User: The target is bacteriophage lambda head decoration protein D, from Clostridium gasigenes: MIETKQSYMGENKTILQFAGDLFQNTLVKVKKTDVAEAEGKRILKAGTIVNKDGRKANDATAFGVVYRDVDFTLSNGTENIPVTIFGFIKASVLPEVVTAEAKAALNMIKFL

The starting design is a 63-residue minibinder: SLRAMLADFEEMKRNSVRNFGVEDDPNDEEEDPEGDQRPAAPGRRIVRKARRFIRRVRRLLAQ

Structure prediction before any mutation:
């Protein structure tokens, strides 16, 4: 299953073949308590839009897009999570539709 | 289209320069791996990556 959500989020560099990695991540601290629990697990899904504080923010405070799924179920509290702040992202694989406000804030990202 | 992609990269580069307050230096060719101030410096990397890709797309369009 190499065409997972990570592949579509540019992790495998499909869009970046010309100049190496054509995306840029940075680390954002995310608290376990800010990751919703479902069926006994706390998974921060790839494609989730977050603000600088590491909270879900599909709005004008958007800072980056979670790069890959991160499992917080056994976390002790806070984790440094890679979020994409620059690059091309395939909108169809995101867990929600990106609002106009979030797109404007994420002005170093183009959603395809 | 390559034209649309070029316009997108140029816009993204301009926004990156503005967002991070970094120089758009065409002679900046070096990689800048994460160091002791790792939260502080993605902007220079972004601008360098964008510039390299813009050059590559322009070369393809000139063929």
């Amino acid at each position: 299953m190499i065409e997972t959500k990570q592949s579509y989020m540019g992790e495998n560099k499909t869009i970046l073949q010309f100049a190496g990695d054509l995306f840029q991540n940075t680390l954002v601290k995310v608290k376990k308590t800010d990751v919703a629990e479902a069926e006994g697990k706390r998974i921060l899904k790839a494609g989730t839009i977050v603000n600088k504080d590491g909270r879900k923010a599909n709005d004008a405070t958007a800072f980056g897009v979670v790069y890959r799924d991160v499992d917080f179920t056994l976390s002790n509290g806070t984790e440094n999570i890679p979020v994409t702040i620059f690059g091309f992202i395939k909108a169809s694989v995101l867990p929600e539709v990106v609002t106009a406000e979030a797109k404007a804030a994420l002005n170093m990202i183009k959603f395809l | 289209s390559l034209r649309a992609m070029l316009a997108d990269f140029e816009e993204m580069k301009r926004n990156s320069v503005r967002n991070f307050g970094v120089e758009d230096d065409p002679n900046d060719e070096e990689e800048d791996p994460e160091g002791d101030q790792r939260p502080a410096a993605p902007g220079r990397r972004i601008v360098r990556k964008a510039r390299r890709f813009i050059r590559r797309v322009r070369r393809l369009l000139a063929q």

What is the site like?

Expert: It spans target strands carrying Q24, I85, F86, F88 and K110, and loops carrying F18, L22, F23, N107 and M108, so it mixes hydrophobic surface with polar groups. The binder's first helix lies along target F88, M108 and K110, while its second runs past target Q24, F86 and L22. All structures and outcomes discussed here come from computation, not from experiment.

User: Could P42I give the binder a tighter hold on the target?

Expert: Yes, a tighter hold is predicted. Position 42, in the binder's second helix, rests against target Q24 as either proline or isoleucine. Elsewhere, binder M5 gains contact with target F18, and binder R45 eases away from target Q24. Isoleucine may suit the helix better or let it settle differently, though the contacts leave the cause open. This mutant becomes the current lead.

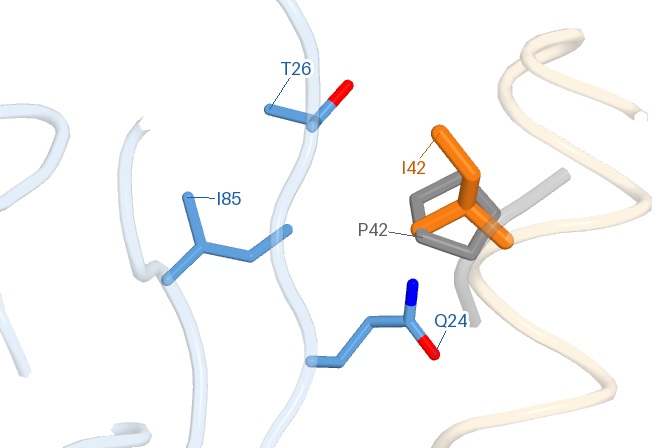
P42I is shown with the old side chain in gray, the new one in orange, and target Q24, T26 and I85 in blue. Only one of the repeated predictions is pictured each time, with dashes for its possible hydrogen bonds; only those that persist from model to model count as bonds in the text.

User: Is it correct to say that the N15W mutant outperforms the current lead in binding the target?

Expert: No, it is predicted to underperform. In the first helix, binder N15 touches target N107 and hydrogen-bonds to its backbone. Tryptophan keeps the contact without the bond. Binder N19 also loses its packing against target M108, although binder Q37 gains a hydrogen bond to target T26. The large ring may be awkward to accommodate here, and N15 stays.

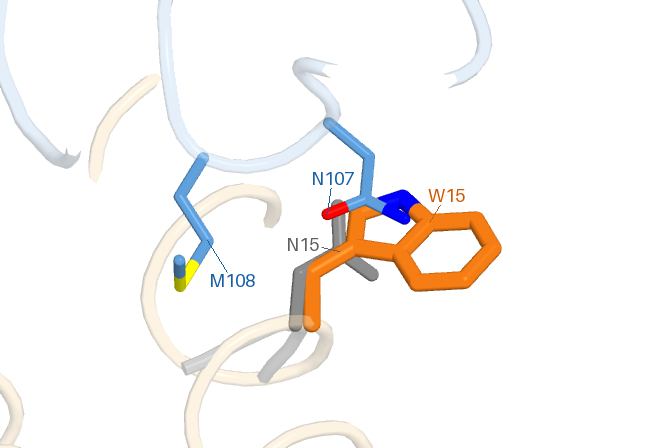
N15W is shown with target N107 and M108.

User: Would R45E make the binder better?

Expert: Probably not; predicted binding looks unchanged. Arginine and glutamate both only graze target Q24 from the second helix, and the mutant loses the contact between binder I42 and that glutamine. Tolerance of a charge reversal suggests that charge matters little at this position. The current lead is kept.

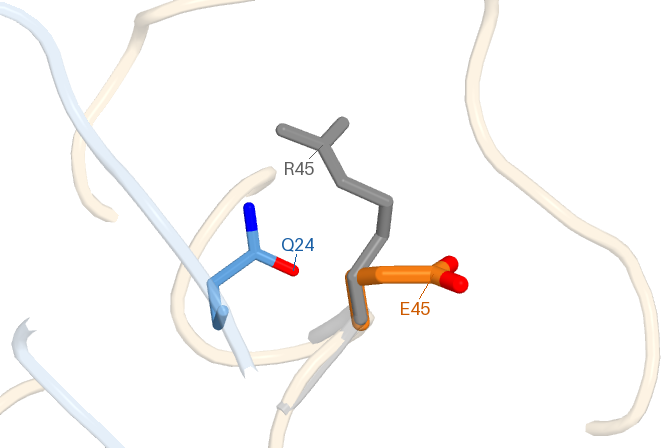
R45E is shown beside target Q24.

User: Suppose R45F were introduced instead. What would happen to binding?

Expert: Probably little change at all, according to the prediction. Phenylalanine lies against target Q24, which the arginine hardly reaches, but the added contact brings no evident benefit. Covering a polar side chain with an aromatic ring may simply be worth little. The binder retains R45.

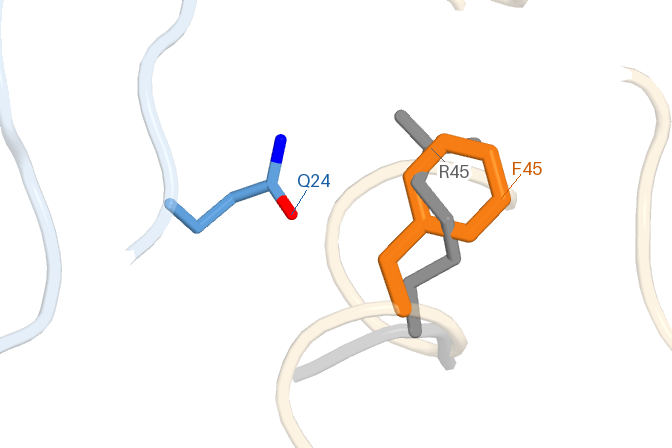
R45F is shown beside target Q24.

User: Could A50F tighten the binder's hold?

Expert: No, the modelled hold is far looser. Binder A50, in the second helix, sits against target F86. Phenylalanine meets the same residue, but the surroundings rearrange: binder D8, M12 and I46 lose contact with target F88, G87 and I85, respectively. New contacts, including a salt bridge from binder R52 to target D21, do not compensate. The likely reading is that a ring cannot fit where a methyl group does without displacing its neighbours. A50 stays.

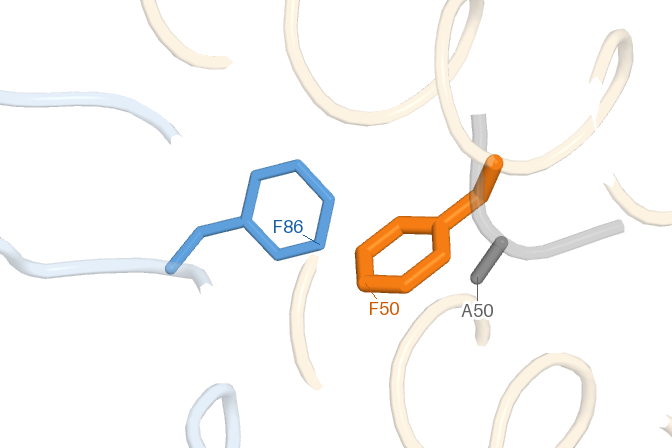
A50F is shown with target F86.

User: Is it correct that the I46R mutant binds better than the current lead?

Expert: No, it is predicted to do far worse. Binder I46 reaches from the second helix to target Q24, I85 and F86. With arginine there is no reliable placement of the binder, so new contacts cannot be described. Putting a charge against this largely hydrophobic patch is plausibly costly, as is the longer side chain. The substitution is dropped.

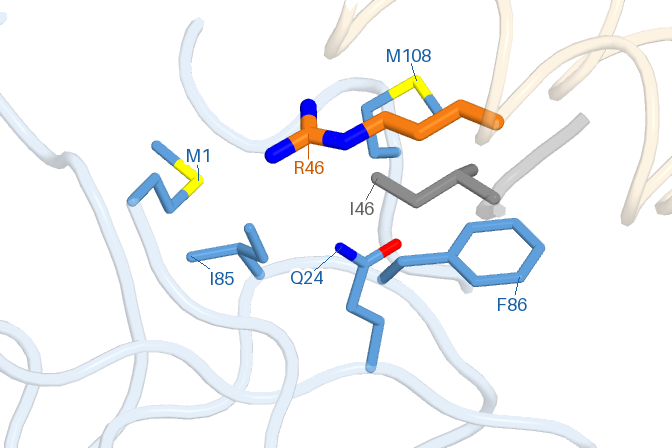
I46R is shown with target M1, Q24, I85, F86 and M108.

User: Would Q37N improve the binder?

Expert: Probably not; computed binding looks about the same. Q37, in the binder's loop, leans on target L27, which the shorter asparagine only brushes. A salt bridge appears between binder R52 and target D21. These changes may offset each other, or both may be minor. Q37 is kept.

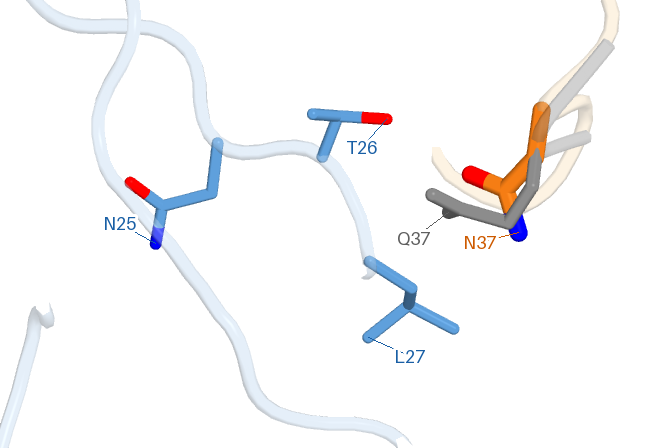
Q37N is shown with target N25, T26 and L27.

User: Suppose the binder carried S16A. How would its binding respond?

Expert: It would likely improve, according to the prediction. Both serine and alanine contact target M108 from the first helix. Binder I46 now reaches that methionine too, binder N19 loses touch with it, and binder Q37 hydrogen-bonds to target T26. Alanine favors helices and puts no hydroxyl against the nonpolar methionine, either of which could explain the gain. The current lead becomes P42I+S16A.

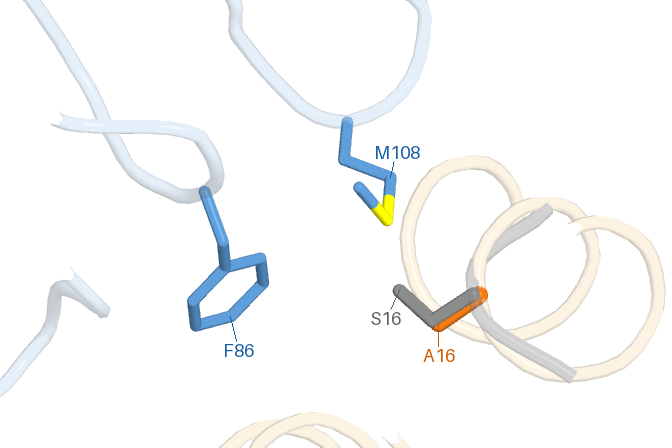
S16A is shown with target F86 and M108.

User: Could A16I give it a firmer grip on the target?

Expert: No, the predicted grip is much weaker. Isoleucine touches target F86 as well as M108, but binder I46 loses target I85 and M108, and binder D8 loses target F88. Despite some new contacts elsewhere, the branched side chain seems to crowd the packing around it. Together with the serine result, this suggests that position 16 should be both nonpolar and small. A16 stays.

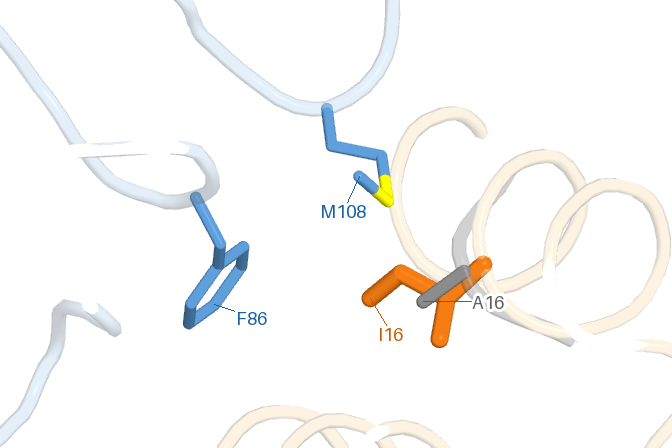
A16I is shown with target F86 and M108.

User: Is it fair to say that the M12I mutant outperforms the current lead?

Expert: No, predicted performance is on par. From the first helix, binder M12 spreads across target F86, G87, F88, M108 and K110. Isoleucine keeps F86, F88 and M108 of that set. Nearby packing is reshuffled, with binder F20 gaining target I85 and binder A50 losing target F86, among other shifts. Covering the hydrophobic part of the patch may be enough. The current lead keeps M12.

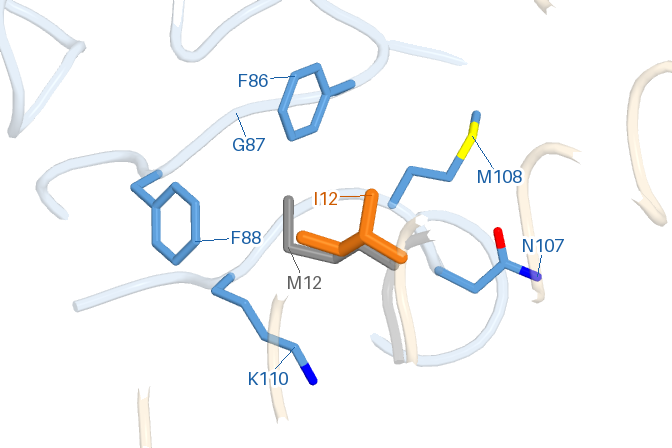
M12I is shown with target F86, G87, F88, N107, M108 and K110.

User: Would D8A make for a better binder?

Expert: Probably not; it looks unchanged in the prediction. Binder D8, in the first helix, contacts target F88 and K110 and forms a salt bridge with the lysine. Alanine touches both but cannot pair charges. The bridge appears dispensable, perhaps because binder E11 also pairs with target K110. D8 remains.

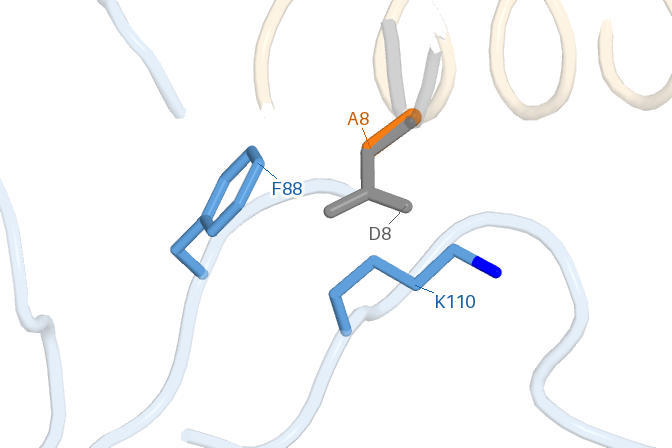
D8A is shown with target F88 and K110.

User: Suppose I46Y were introduced. What would happen to binding?

Expert: It would be expected to weaken greatly. In the current lead, I46 nestles among target Q24, I85, F86 and M108. The tyrosine mutant yields no trustworthy bound arrangement from which to read contacts. Since arginine also fares badly here, the space probably suits a compact hydrophobic side chain over a larger one with a polar end. I46 is retained.

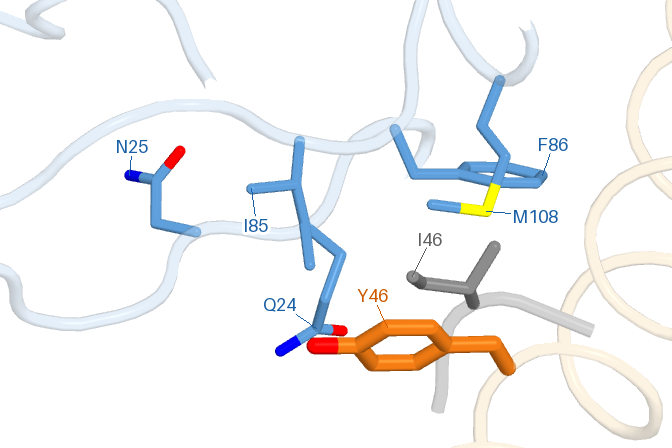
I46Y is shown with target Q24, N25, I85, F86 and M108.

User: Could F9L strengthen the binder's hold?

Expert: Yes, the computed hold is tighter. Leucine at this first-helix position meets target L22 and F88, just as phenylalanine does, so the contacts do not explain the gain. A smaller aliphatic side chain may fit more comfortably against them while keeping the patch hydrophobic. The current lead is now P42I+S16A+F9L.

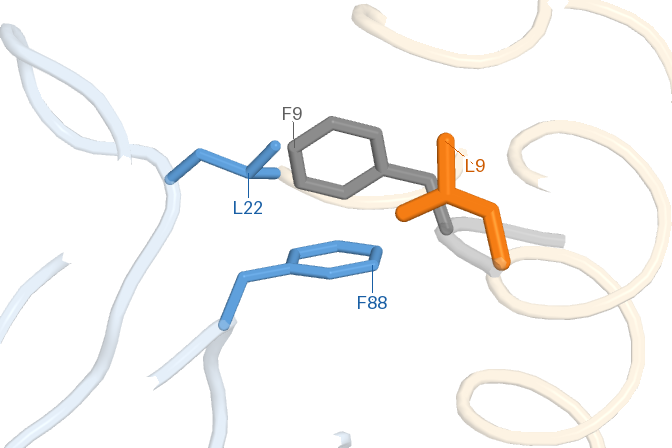
F9L is shown with target L22 and F88.

User: Is it correct to say that the G35A mutant beats the current lead?

Expert: No, the two are predicted to perform alike. Position 35 lies in the binder's loop, and neither glycine nor alanine makes a consistent contact with the target. The added methyl group apparently has nothing to engage and little to disturb. G35 is kept.

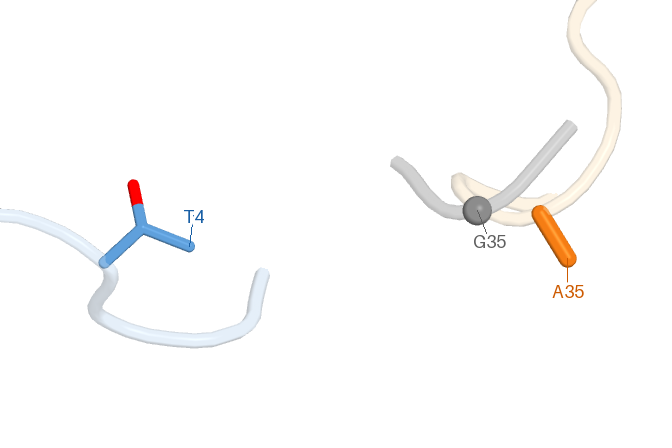
G35A is shown with target T4.

User: Would K49Y make the binder better?

Expert: Probably not; its predicted binding looks worse. Binder K49, in the second helix, touches target D21 and hydrogen-bonds to target Q24 and the backbone of target F23. Tyrosine replaces all this with packing against F23, and the salt bridge from binder R52 to target D21 disappears too. This spot seems to prefer lysine's flexible reach and hydrogen-bonding tip to a rigid ring. K49 stays.

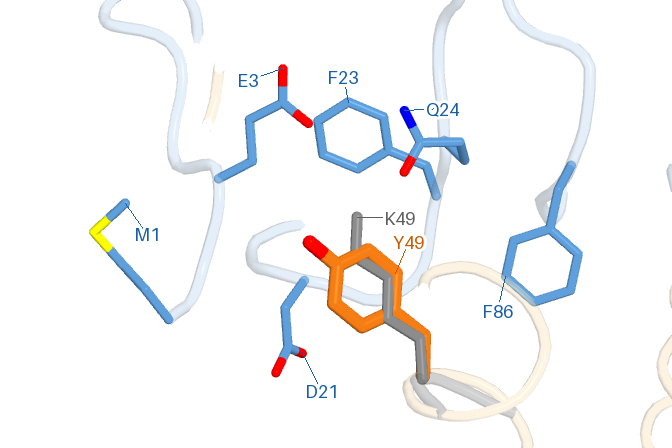
K49Y is shown with target M1, E3, D21, F23, Q24 and F86.

User: Suppose N15L were introduced. What would happen to binding?

Expert: Little change is expected. Leucine stays against target N107 but gives up the hydrogen bond to its backbone, while binder A16 and A50 lose contact with target M108 and F86, respectively. Since leucine does without the bond at no evident cost, tryptophan's poorer showing more likely reflects its bulk or shape. The current lead retains N15.

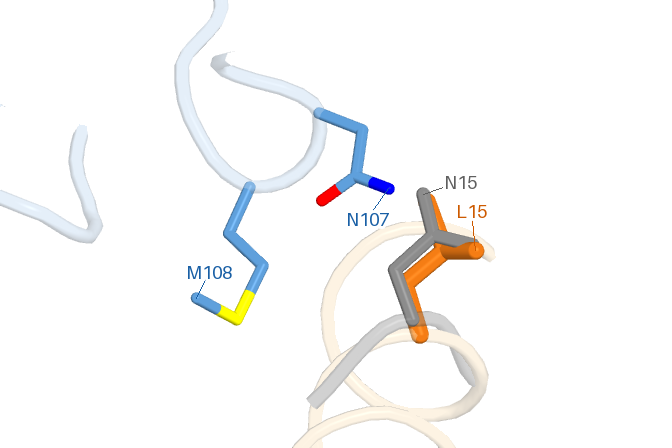
N15L is shown with target N107 and M108.

User: Could E34D give the binder a tighter hold?

Expert: No, the modelled hold stays similar. E34, in the binder's loop, only skims target Q24, and the shorter aspartate has no lasting contact with the target. Binder R45 also loses a hydrogen bond to target Q24, apparently without penalty, which fits the tolerance seen at position 45. E34 stays.

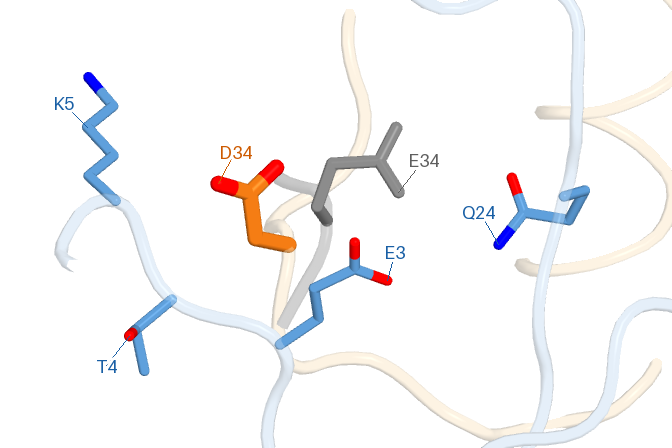
E34D is shown with target E3, T4, K5 and Q24.

User: Which design ranks best overall?

Expert: The P42I+S16A+F9L mutant, which has a confidently modelled interface and is predicted to bind far better than the starting design. Its sequence is: SLRAMLADLEEMKRNAVRNFGVEDDPNDEEEDPEGDQRPAAIGRRIVRKARRFIRRVRRLLAQ

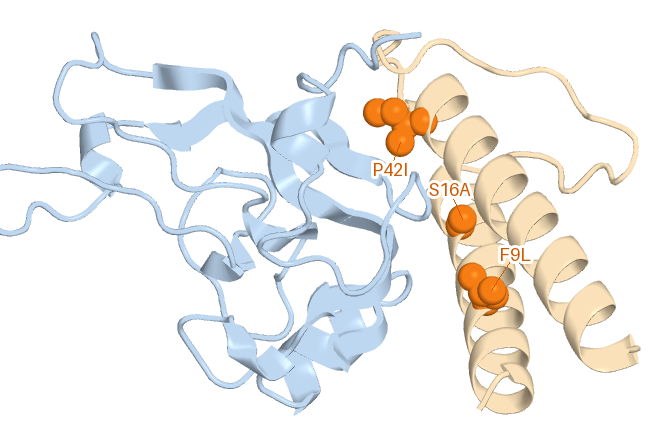
The whole final complex is shown with the target in pale blue, the binder in pale orange, and the side chains of P42I+S16A+F9L as orange spheres.

User: What does this target want from a binder?

Expert: The predictions favor closely fitted nonpolar side chains over the patch formed by target L22, I85, F86, F88 and M108. In the binder's first helix, that means leucine over phenylalanine at 9, methionine or isoleucine at 12, and alanine at 16. In the second, it means isoleucine at 46 and alanine at 50, with isoleucine preferred to proline at 42, beside target Q24.

Among polar contacts, they favor keeping binder K49, which hydrogen-bonds to target F23 and Q24. The salt bridge from binder D8 and the hydrogen bond from binder N15 each look dispensable, and binder positions 34, 35, 37 and 45 tolerate the substitutions tried.

The main thing to avoid appears to be extra bulk. Isoleucine at 16, arginine or tyrosine at 46, and phenylalanine at 50 weaken predicted binding greatly, while tryptophan at 15 and tyrosine at 49 carry a smaller but clear cost.